# Side-chain swaps in a minibinder for a RelE/ParE family toxin

The target is a type II toxin-antitoxin system RelE/ParE family toxin from Fangia hongkongensis.

Target sequence: MIKTFKHKGLKQLWEHGVSRGVQQKHVEKLLSILTALDNISNEQEILTLFYRLRPHQLHGKRNSWALDVNGNWRLTFELIDGDVYIVDYRDYH

Starting binder sequence: MDFREDDRDRDRSSGGGDSEEVEEIEQFLALSPELREKLFKSLEERAASGKFSKKQAKKAYNRVKKDFEEQNKELRKELRRLMKEDEREEKQ

Here is the predicted structure of the unmutated complex.
Amino acid sequence: MIKTFKHKGLKQLWEHGVSRGVQQKHVEKLLSILTALDNISNEQEILTLFYRLRPHQLHGKRNSWALDVNGNWRLTFELIDGDVYIVDYRDYH
Amino acid sequence: MDFREDDRDRDRSSGGGDSEEVEEIEQFLALSPELREKLFKSLEERAASGKFSKKQAKKAYNRVKKDFEEQNKELRKELRRLMKEDEREEKQ
Repeated sequence: MIKTFKHKGLKQLWEHGVSRGVQQKHVEKLLSILTALDNISNEQEILTLFYRLRPHQLHGKRNSWALDVNGNWRLTFELIDGDVYIVDYRDYH
Repeated sequence: MDFREDDRDRDRSSGGGDSEEVEEIEQFLALSPELREKLFKSLEERAASGKFSKKQAKKAYNRVKKDFEEQNKELRKELRRLMKEDEREEKQ
């Protein structure tokens, strides 16, 4: 389950459907990714479910993952005991 | 069977083991039908509870369906590519 967010606009989107804190063109894709994150249990499901988003672990952070969402936009999170923490969404030029 | 060439190259014609490896890779890389249904049900429940608008949930639902279809096509192409590499490596 998703437990915490770093990105407040993404939190409002997930918890209330309020999209003004994210780009409208990303809303449908972000909702689908967040729904999947809320339903995964382990690292293997990250690799299979998000295959096309090039899932990879962040340097020096064993539980931290990144997904390439749109162009340079990345969604990052931590997976700990089947729960998802510190969900963030940023443009990485 | 040789996927690189027409009828001139018949290496890898003995099949059983290679077909099982491809099927195992497809099962490993493909999304579980149960997980897919769980995602669809989760979207419907969030729309019903008012967390998403019905329009948002419908668009997200169609996106999940499209992404599964695209991923399956891509995985099948990758498996065909891997089978061609196995054929080239058999004599090298």

All structures and outcomes here come from computation, so every verdict on affinity is a prediction rather than a measurement.

## Step 1: L43I, F52L and E74V

When L43I, F52L and E74V go into the binder, predicted affinity roughly holds. The template, meaning the best design so far, remains the starting sequence.

In helix 2, Ile43 only grazes the target's Thr35, against which Leu43 rests. In the following loop, Leu52 keeps the phenylalanine's contact with target Leu31 but misses Trp14. In helix 3, Val74 still meets target Tyr51 but gives up the salt bridge to Arg52. Hydrogen bonds to target Gly17 also disappear, and the contacts do not explain why these losses cost so little.

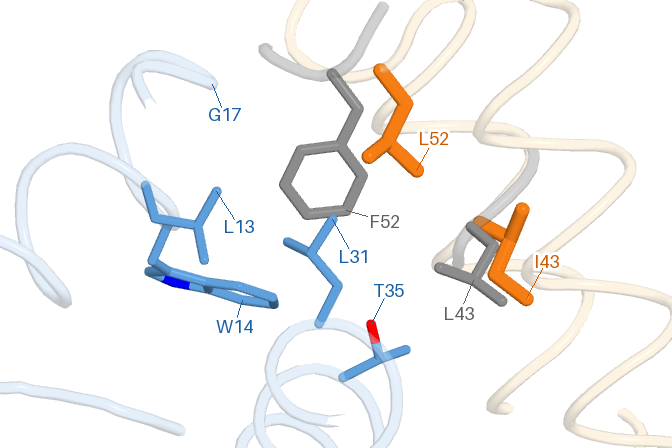
F52L and L43I near target Trp14, Leu31 and Thr35, with old side chains in gray, new ones in orange and target residues in blue. Throughout, dashed lines are the polar contacts of just the one model drawn; the text follows the consensus of the predictions, so the two can differ.

## Step 2: E70A

In the E70A variant, predicted recognition of the target is about equal to the template's, and the swap is set aside.

Glu70, in helix 3, lies against the target's Arg52 without forming a salt bridge. Alanine preserves the contact, suggesting that the carboxylate contributes little in this design.

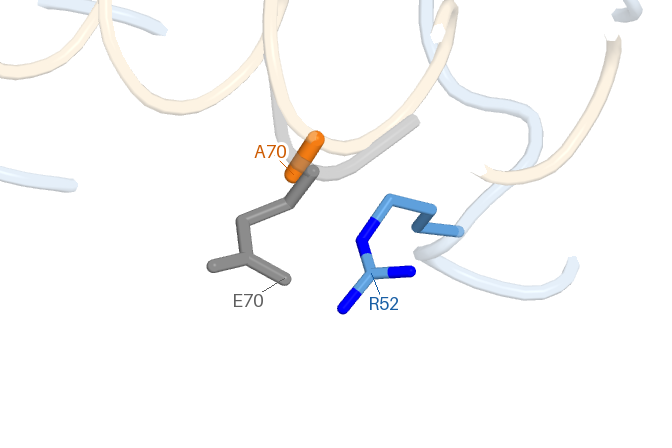
E70A beside target Arg52.

## Step 3: F28G, L31I and F52L

Set against the template, the variant with F28G, L31I and F52L shows essentially indistinguishable predicted binding. The template stands.

In helix 2, Phe28 only brushes target Gln44 and Thr48, so glycine has little contact to forfeit. Binder position 31 trades target Thr48 for Leu49. Leu52 again keeps target Leu31 while losing Trp14, so a smaller hydrophobic residue seems tolerable in this loop, at least in this combination.

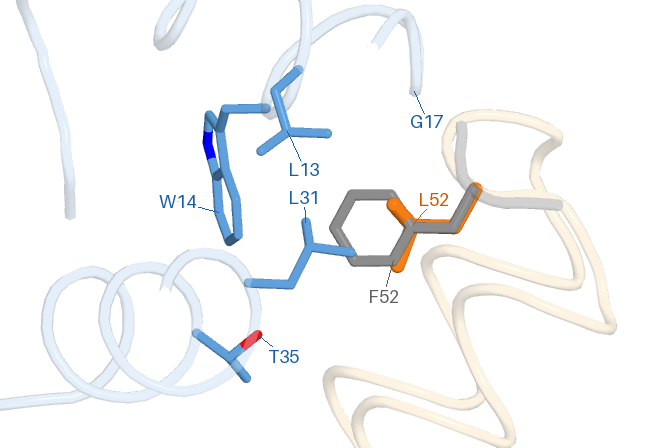
F52L near target Trp14, Gly17 and Leu31.

## Step 4: L39A, L43M and R63L

For the variant with L39A, L43M and R63L, predicted affinity falls, and the swaps are dropped.

Leu39, in helix 2, covers the target's Ala36, Asn39 and Leu49, whereas alanine scarcely reaches the surface. Met43 keeps the contact with target Thr35. In helix 3, Leu63 removes a positive charge near target Lys29 and trades contact with Ser32 for Glu28. Lost packing at binder position 39 is a plausible cause, but no swap is tested alone.

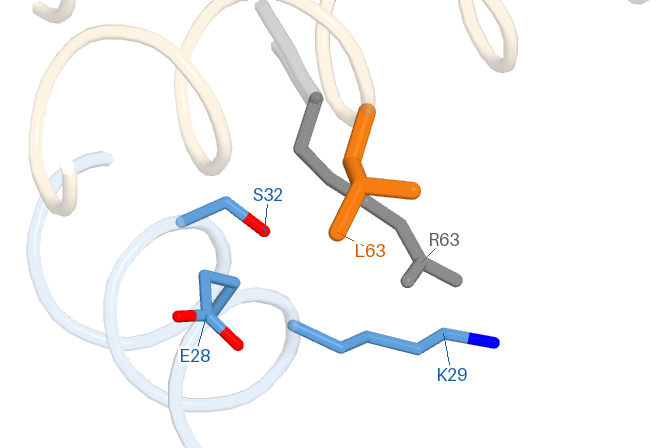
R63L beside target Glu28, Lys29 and Ser32.

## Step 5: E70L

When E70L is modeled, the complex is essentially unaffected, and the template keeps its glutamate.

Leucine rests on the target's Arg52, as glutamate and alanine do. With acidic, small and branched hydrophobic residues all faring alike, binder position 70 appears permissive.

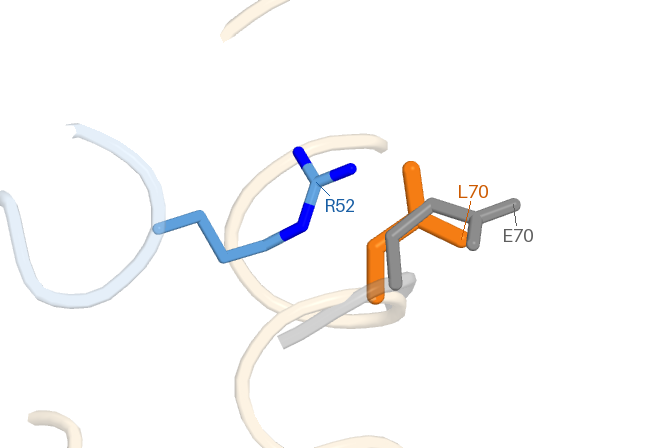
E70L beside target Arg52.

## Step 6: A60R

A60R in the binder is expected to lower affinity sharply, and it is discarded.

Ala60, in helix 3, sits just within reach of target Glu28, Leu31 and Ser32. The arginine variant has no reliably placed complex, so its contacts cannot be read. Probably the helix passes too close to the target here to accommodate a long side chain, even with an acidic partner nearby.

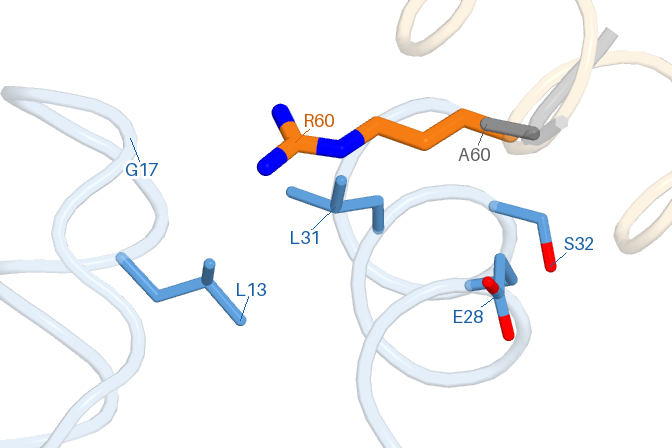
A60R near target Glu28, Leu31 and Ser32, with the variant laid onto the template's pose.

## Step 7: F28L, L43Y and F52R

With F28L, L43Y and F52R in the binder, predicted affinity falls steeply. None is kept.

No dependable binding arrangement emerges. In the template, Phe28 is peripheral, Leu43 lies on target Thr35, and Phe52 covers target Trp14 and Leu31. A charge on that hydrophobic patch could be costly, as could a bulky tyrosine beside Thr35, and this step cannot separate the possibilities.

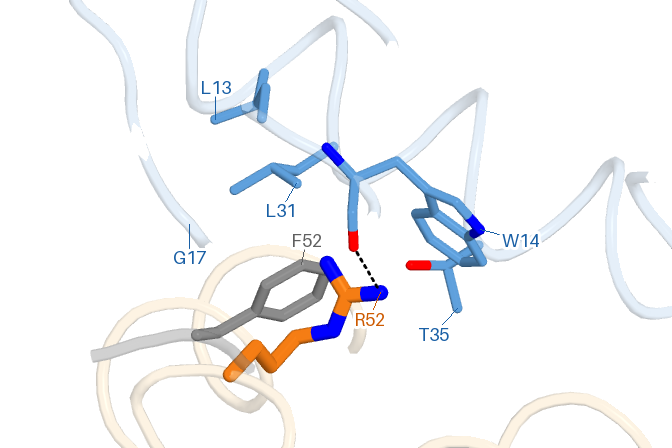
F52R near target Trp14, Leu31 and Thr35.

## Step 8: R63E

In the R63E variant, predicted recognition is greatly improved, and it becomes the template.

Arg63 holds a positive charge close to the target's Lys29. Glutamate replaces that repulsion with a salt bridge and still lies against Ser32. Binder Asp67, one helical turn along, now pairs with Lys29 too, and Ala60 settles onto target Leu31. These gains apparently outweigh the new proximity of Glu63 to the target's like-charged Glu28.

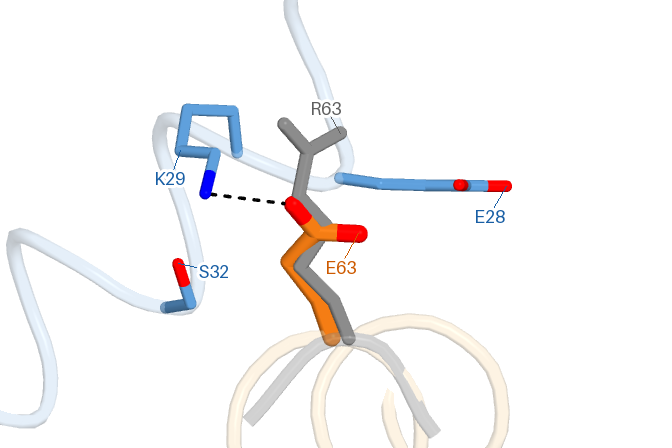
R63E beside target Glu28, Lys29 and Ser32.

## Step 9: A60I, E63R and E74K

Compared with the template, the variant with A60I, E63R and E74K is far inferior in predicted binding, and it is abandoned.

The model finds no convincing placement. Isoleucine adds bulk where Ala60 meets target Leu31, Arg63 removes the acidic partner of target Lys29, and Lys74 replaces a glutamate paired with target Arg52. Crowding and charge repulsion may both contribute.

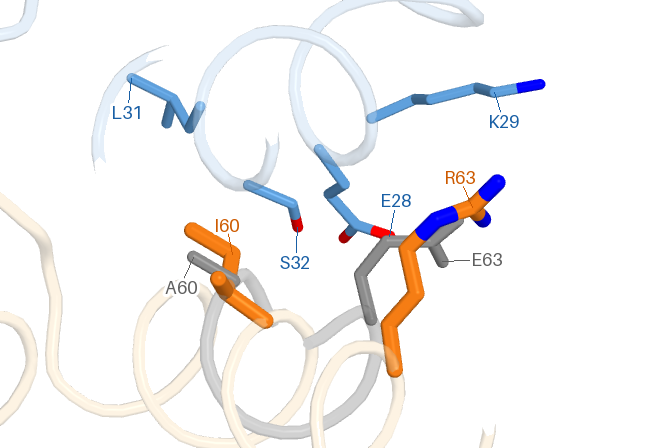
E63R and A60I near target Glu28, Lys29, Leu31 and Ser32.

## Step 10: Q56L

For the Q56L variant, predicted affinity rises, and the swap joins R63E in the template.

Gln56, early in helix 3, hydrogen-bonds to the backbone of target Gly17. Leucine cannot make that bond, but it packs against both Gly17 and the target's Leu31, while binder Phe52 also gains contact with Gly17. A fuller hydrophobic cluster seems to repay both the lost bond and a lost salt bridge between binder Lys59 and target Glu28.

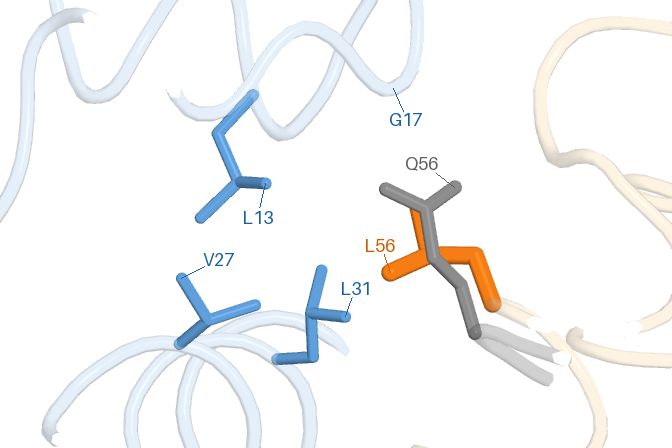
Q56L among target Leu13, Gly17, Val27 and Leu31.

## Step 11: L31I

When L31I is modeled, the stability of the complex barely changes, and the swap is not adopted.

The binder's Leu31 has no persistent target contact in this template. Isoleucine reaches target Leu49, and binder Gln27 gains hydrogen bonds to target Gln44. However, binder Phe68 and Gln71 leave Leu49, and Phe28 leaves target Thr48. Contact seems to be redistributed without net benefit.

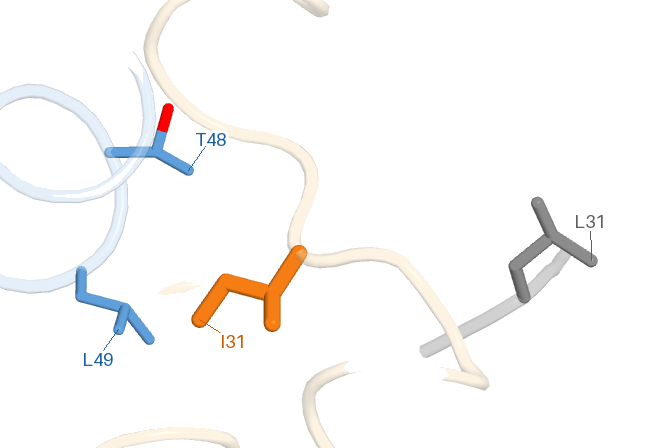
L31I beside target Thr48 and Leu49, with the old binder laid onto the new pose.

## Step 12: L56R, E63K and V64M

Together, L56R, E63K and V64M are expected to lower affinity substantially. The template is unchanged.

Arg56 hydrogen-bonds to target Gly17 and Ser19 and lies along Val27 and Leu31. Met64 extends valine's contact with target Ser32 to Thr35, while binder Leu39 and Leu43 lose their hold on that threonine. Lys63 turns the salt bridge with target Lys29 into a meeting of like charges. That reversal is a likely contributor given step 8, although it is not isolated here.

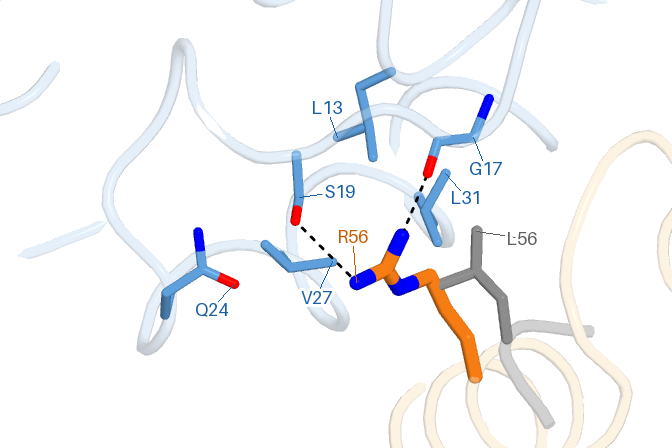
L56R near target Gly17, Ser19, Val27 and Leu31.

## Step 13: F28E, V64A and D67Y

When F28E, V64A and D67Y enter the binder, predicted affinity drops a long way, and all are rejected.

Glu28 in the binder loses the phenylalanine's packing on target Thr48 and Leu49, and Ala64 hardly reaches target Ser32. Tyr67 gives up aspartate's salt bridge to target Lys29 and hydrogen bond to Ser32. It instead hydrogen-bonds to the backbone of target Leu49, Tyr51 and Arg52 and packs on nearby side chains. These new contacts evidently fail to offset the combined losses.

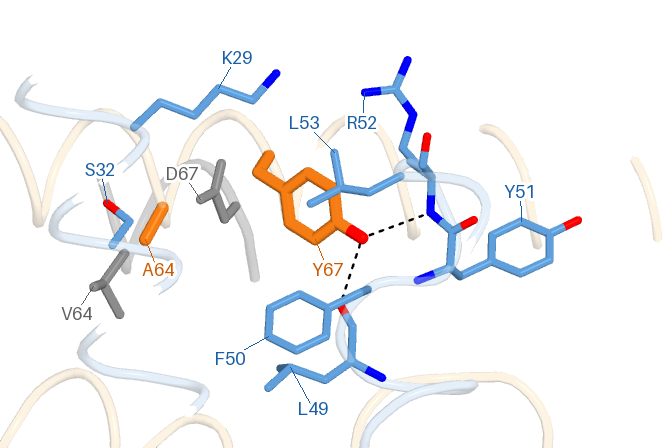
D67Y and V64A near target Lys29, Ser32 and the stretch from Leu49 to Leu53.

## Step 14: F52L, D67R and E74K

In the variant with F52L, D67R and E74K, predicted recognition is much poorer, so the template stays.

Leu52 retains target Leu31 but loses Trp14 and Gly17. Arg67 still hydrogen-bonds to target Ser32 and reaches Leu49, but cannot pair with Lys29. Lys74 shifts from target Arg52 to Tyr51. Because F52L was tolerated earlier, the charge reversals are the stronger suspects, though the template has changed since then.

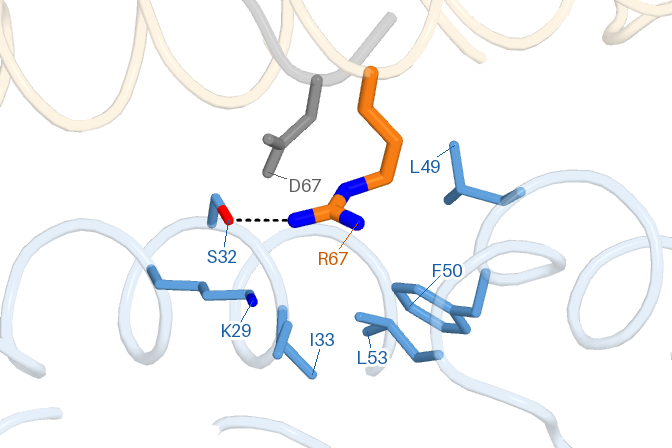
D67R near target Lys29, Ser32 and Leu49.

## Step 15: F52N

Set against the template, the F52N variant proves far inferior in predicted binding and is not retained.

Binder Phe52 spans the target's Trp14, Gly17 and Leu31, while asparagine makes only glancing contact with Leu31. This single swap suggests that the patch needs hydrophobic cover, which leucine partly supplies and a small polar amide does not.

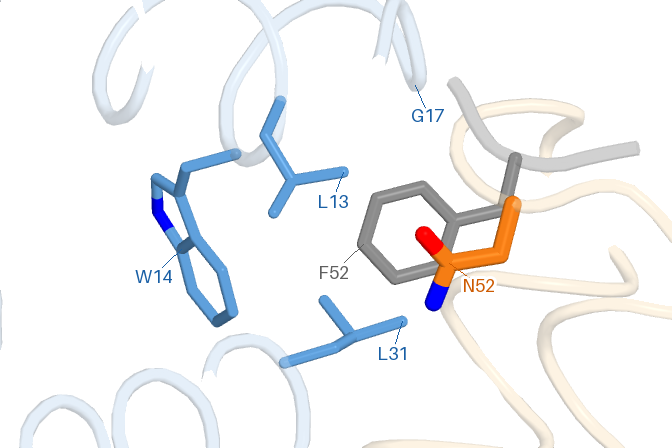
F52N near target Trp14, Gly17 and Leu31.

## Step 16: D67S

For the D67S variant, predicted affinity falls, and aspartate stays in the template.

Serine keeps neither the salt bridge to target Lys29 nor the hydrogen bond to Ser32. Binder Glu63 also loses its bridge to Lys29, which suggests that the two acids work together to hold the lysine.

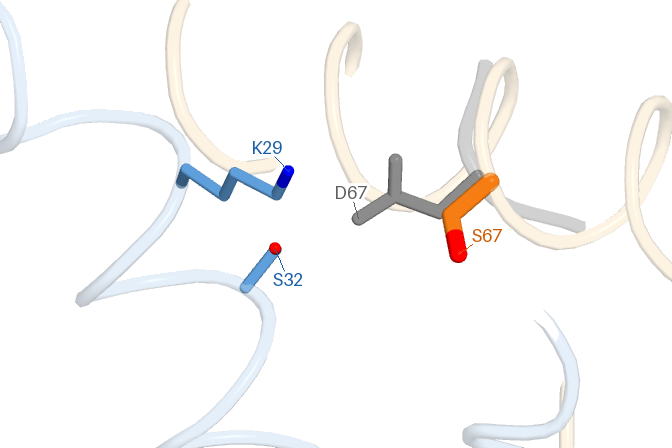
D67S beside target Lys29 and Ser32.

## Step 17: R10H, L39N and Q71T

When R10H, L39N and Q71T are modeled together, the complex is stabilized, and all three enter the template.

Position 10, in helix 1, has no lasting target contact with either residue. The binder's Asn39 keeps leucine's contact with target Thr35, loses its other packing and hydrogen-bonds to the backbone of Ala36. In helix 3, Thr71 gives up glutamine's hydrogen bonds to the backbone of target Thr48, Tyr51 and Arg52 and only skims that region. The new bond may help, but the contacts do not clearly explain the gain, and no swap can claim it alone.

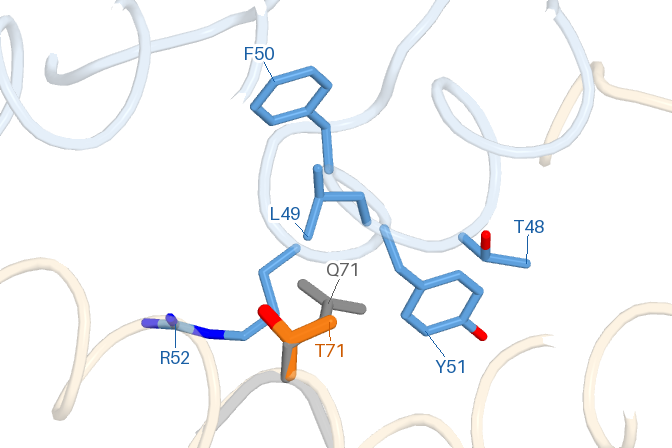
Q71T beside the target stretch from Thr48 to Arg52.

## Step 18: L35F

L35F in the binder is expected to leave affinity about intact, and it is not carried forward.

Leu35, in helix 2, makes no sustained target contact in this template. Phenylalanine reaches the target's Asn39, Ile40 and Leu49, while binder Glu63 comes close to the like-charged target Glu28. The added packing brings no clear net gain.

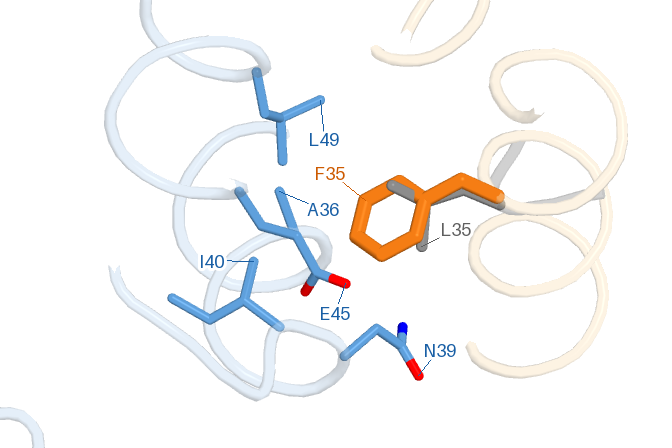
L35F near target Asn39, Ile40 and Leu49.

## The final design and what the target asks of a binder

The best design is the template from step 17, carrying R10H, L39N, Q56L, R63E and Q71T. Its predicted binding is far better than that of the starting design, and its interface is modeled with confidence.

Final binder sequence: MDFREDDRDHDRSSGGGDSEEVEEIEQFLALSPELREKNFKSLEERAASGKFSKKLAKKAYNEVKKDFEETNKELRKELRRLMKEDEREEKQ

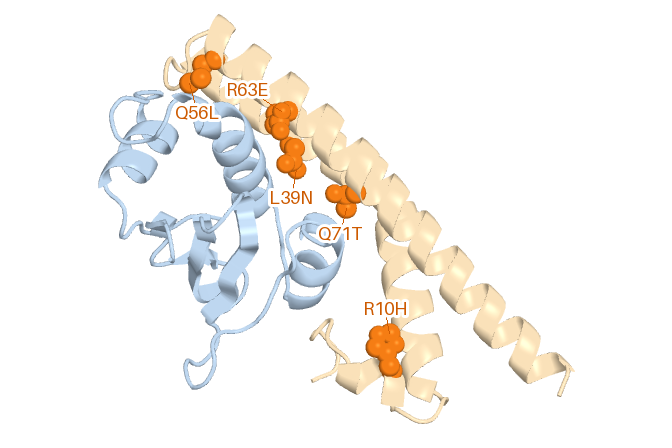
The final complex, with the target in pale blue, the binder in pale orange and side chains that differ from the start as orange spheres.

The predictions favor two features most clearly. One is an acidic pair, binder Glu63 and Asp67, around the target's Lys29, with Asp67 also hydrogen-bonding to Ser32. The other is hydrophobic cover for target Trp14, Gly17 and Leu31, supplied by binder Phe52 and Leu56. Between these features, binder position 60 appears to need a small residue such as alanine.

Around this core, binder Asn39 and Leu43 meet target Thr35, Phe28 and Phe68 meet Leu49, and Glu74 and Leu75 meet Tyr51. Their individual value is less certain, and Asn39 is supported only in company with His10 and Thr71. Binder positions 31, 35 and 70 tolerate the alternatives tried.

The predictions disfavor a positive charge at binder position 63, loss of the acid at 67, a polar residue at 52 and bulk at 60. Lysine at 74, near target Arg52, is also suspect, although it is never tested alone. Throughout, matching the local charge and polarity of the target appears to matter more than simply adding contacts.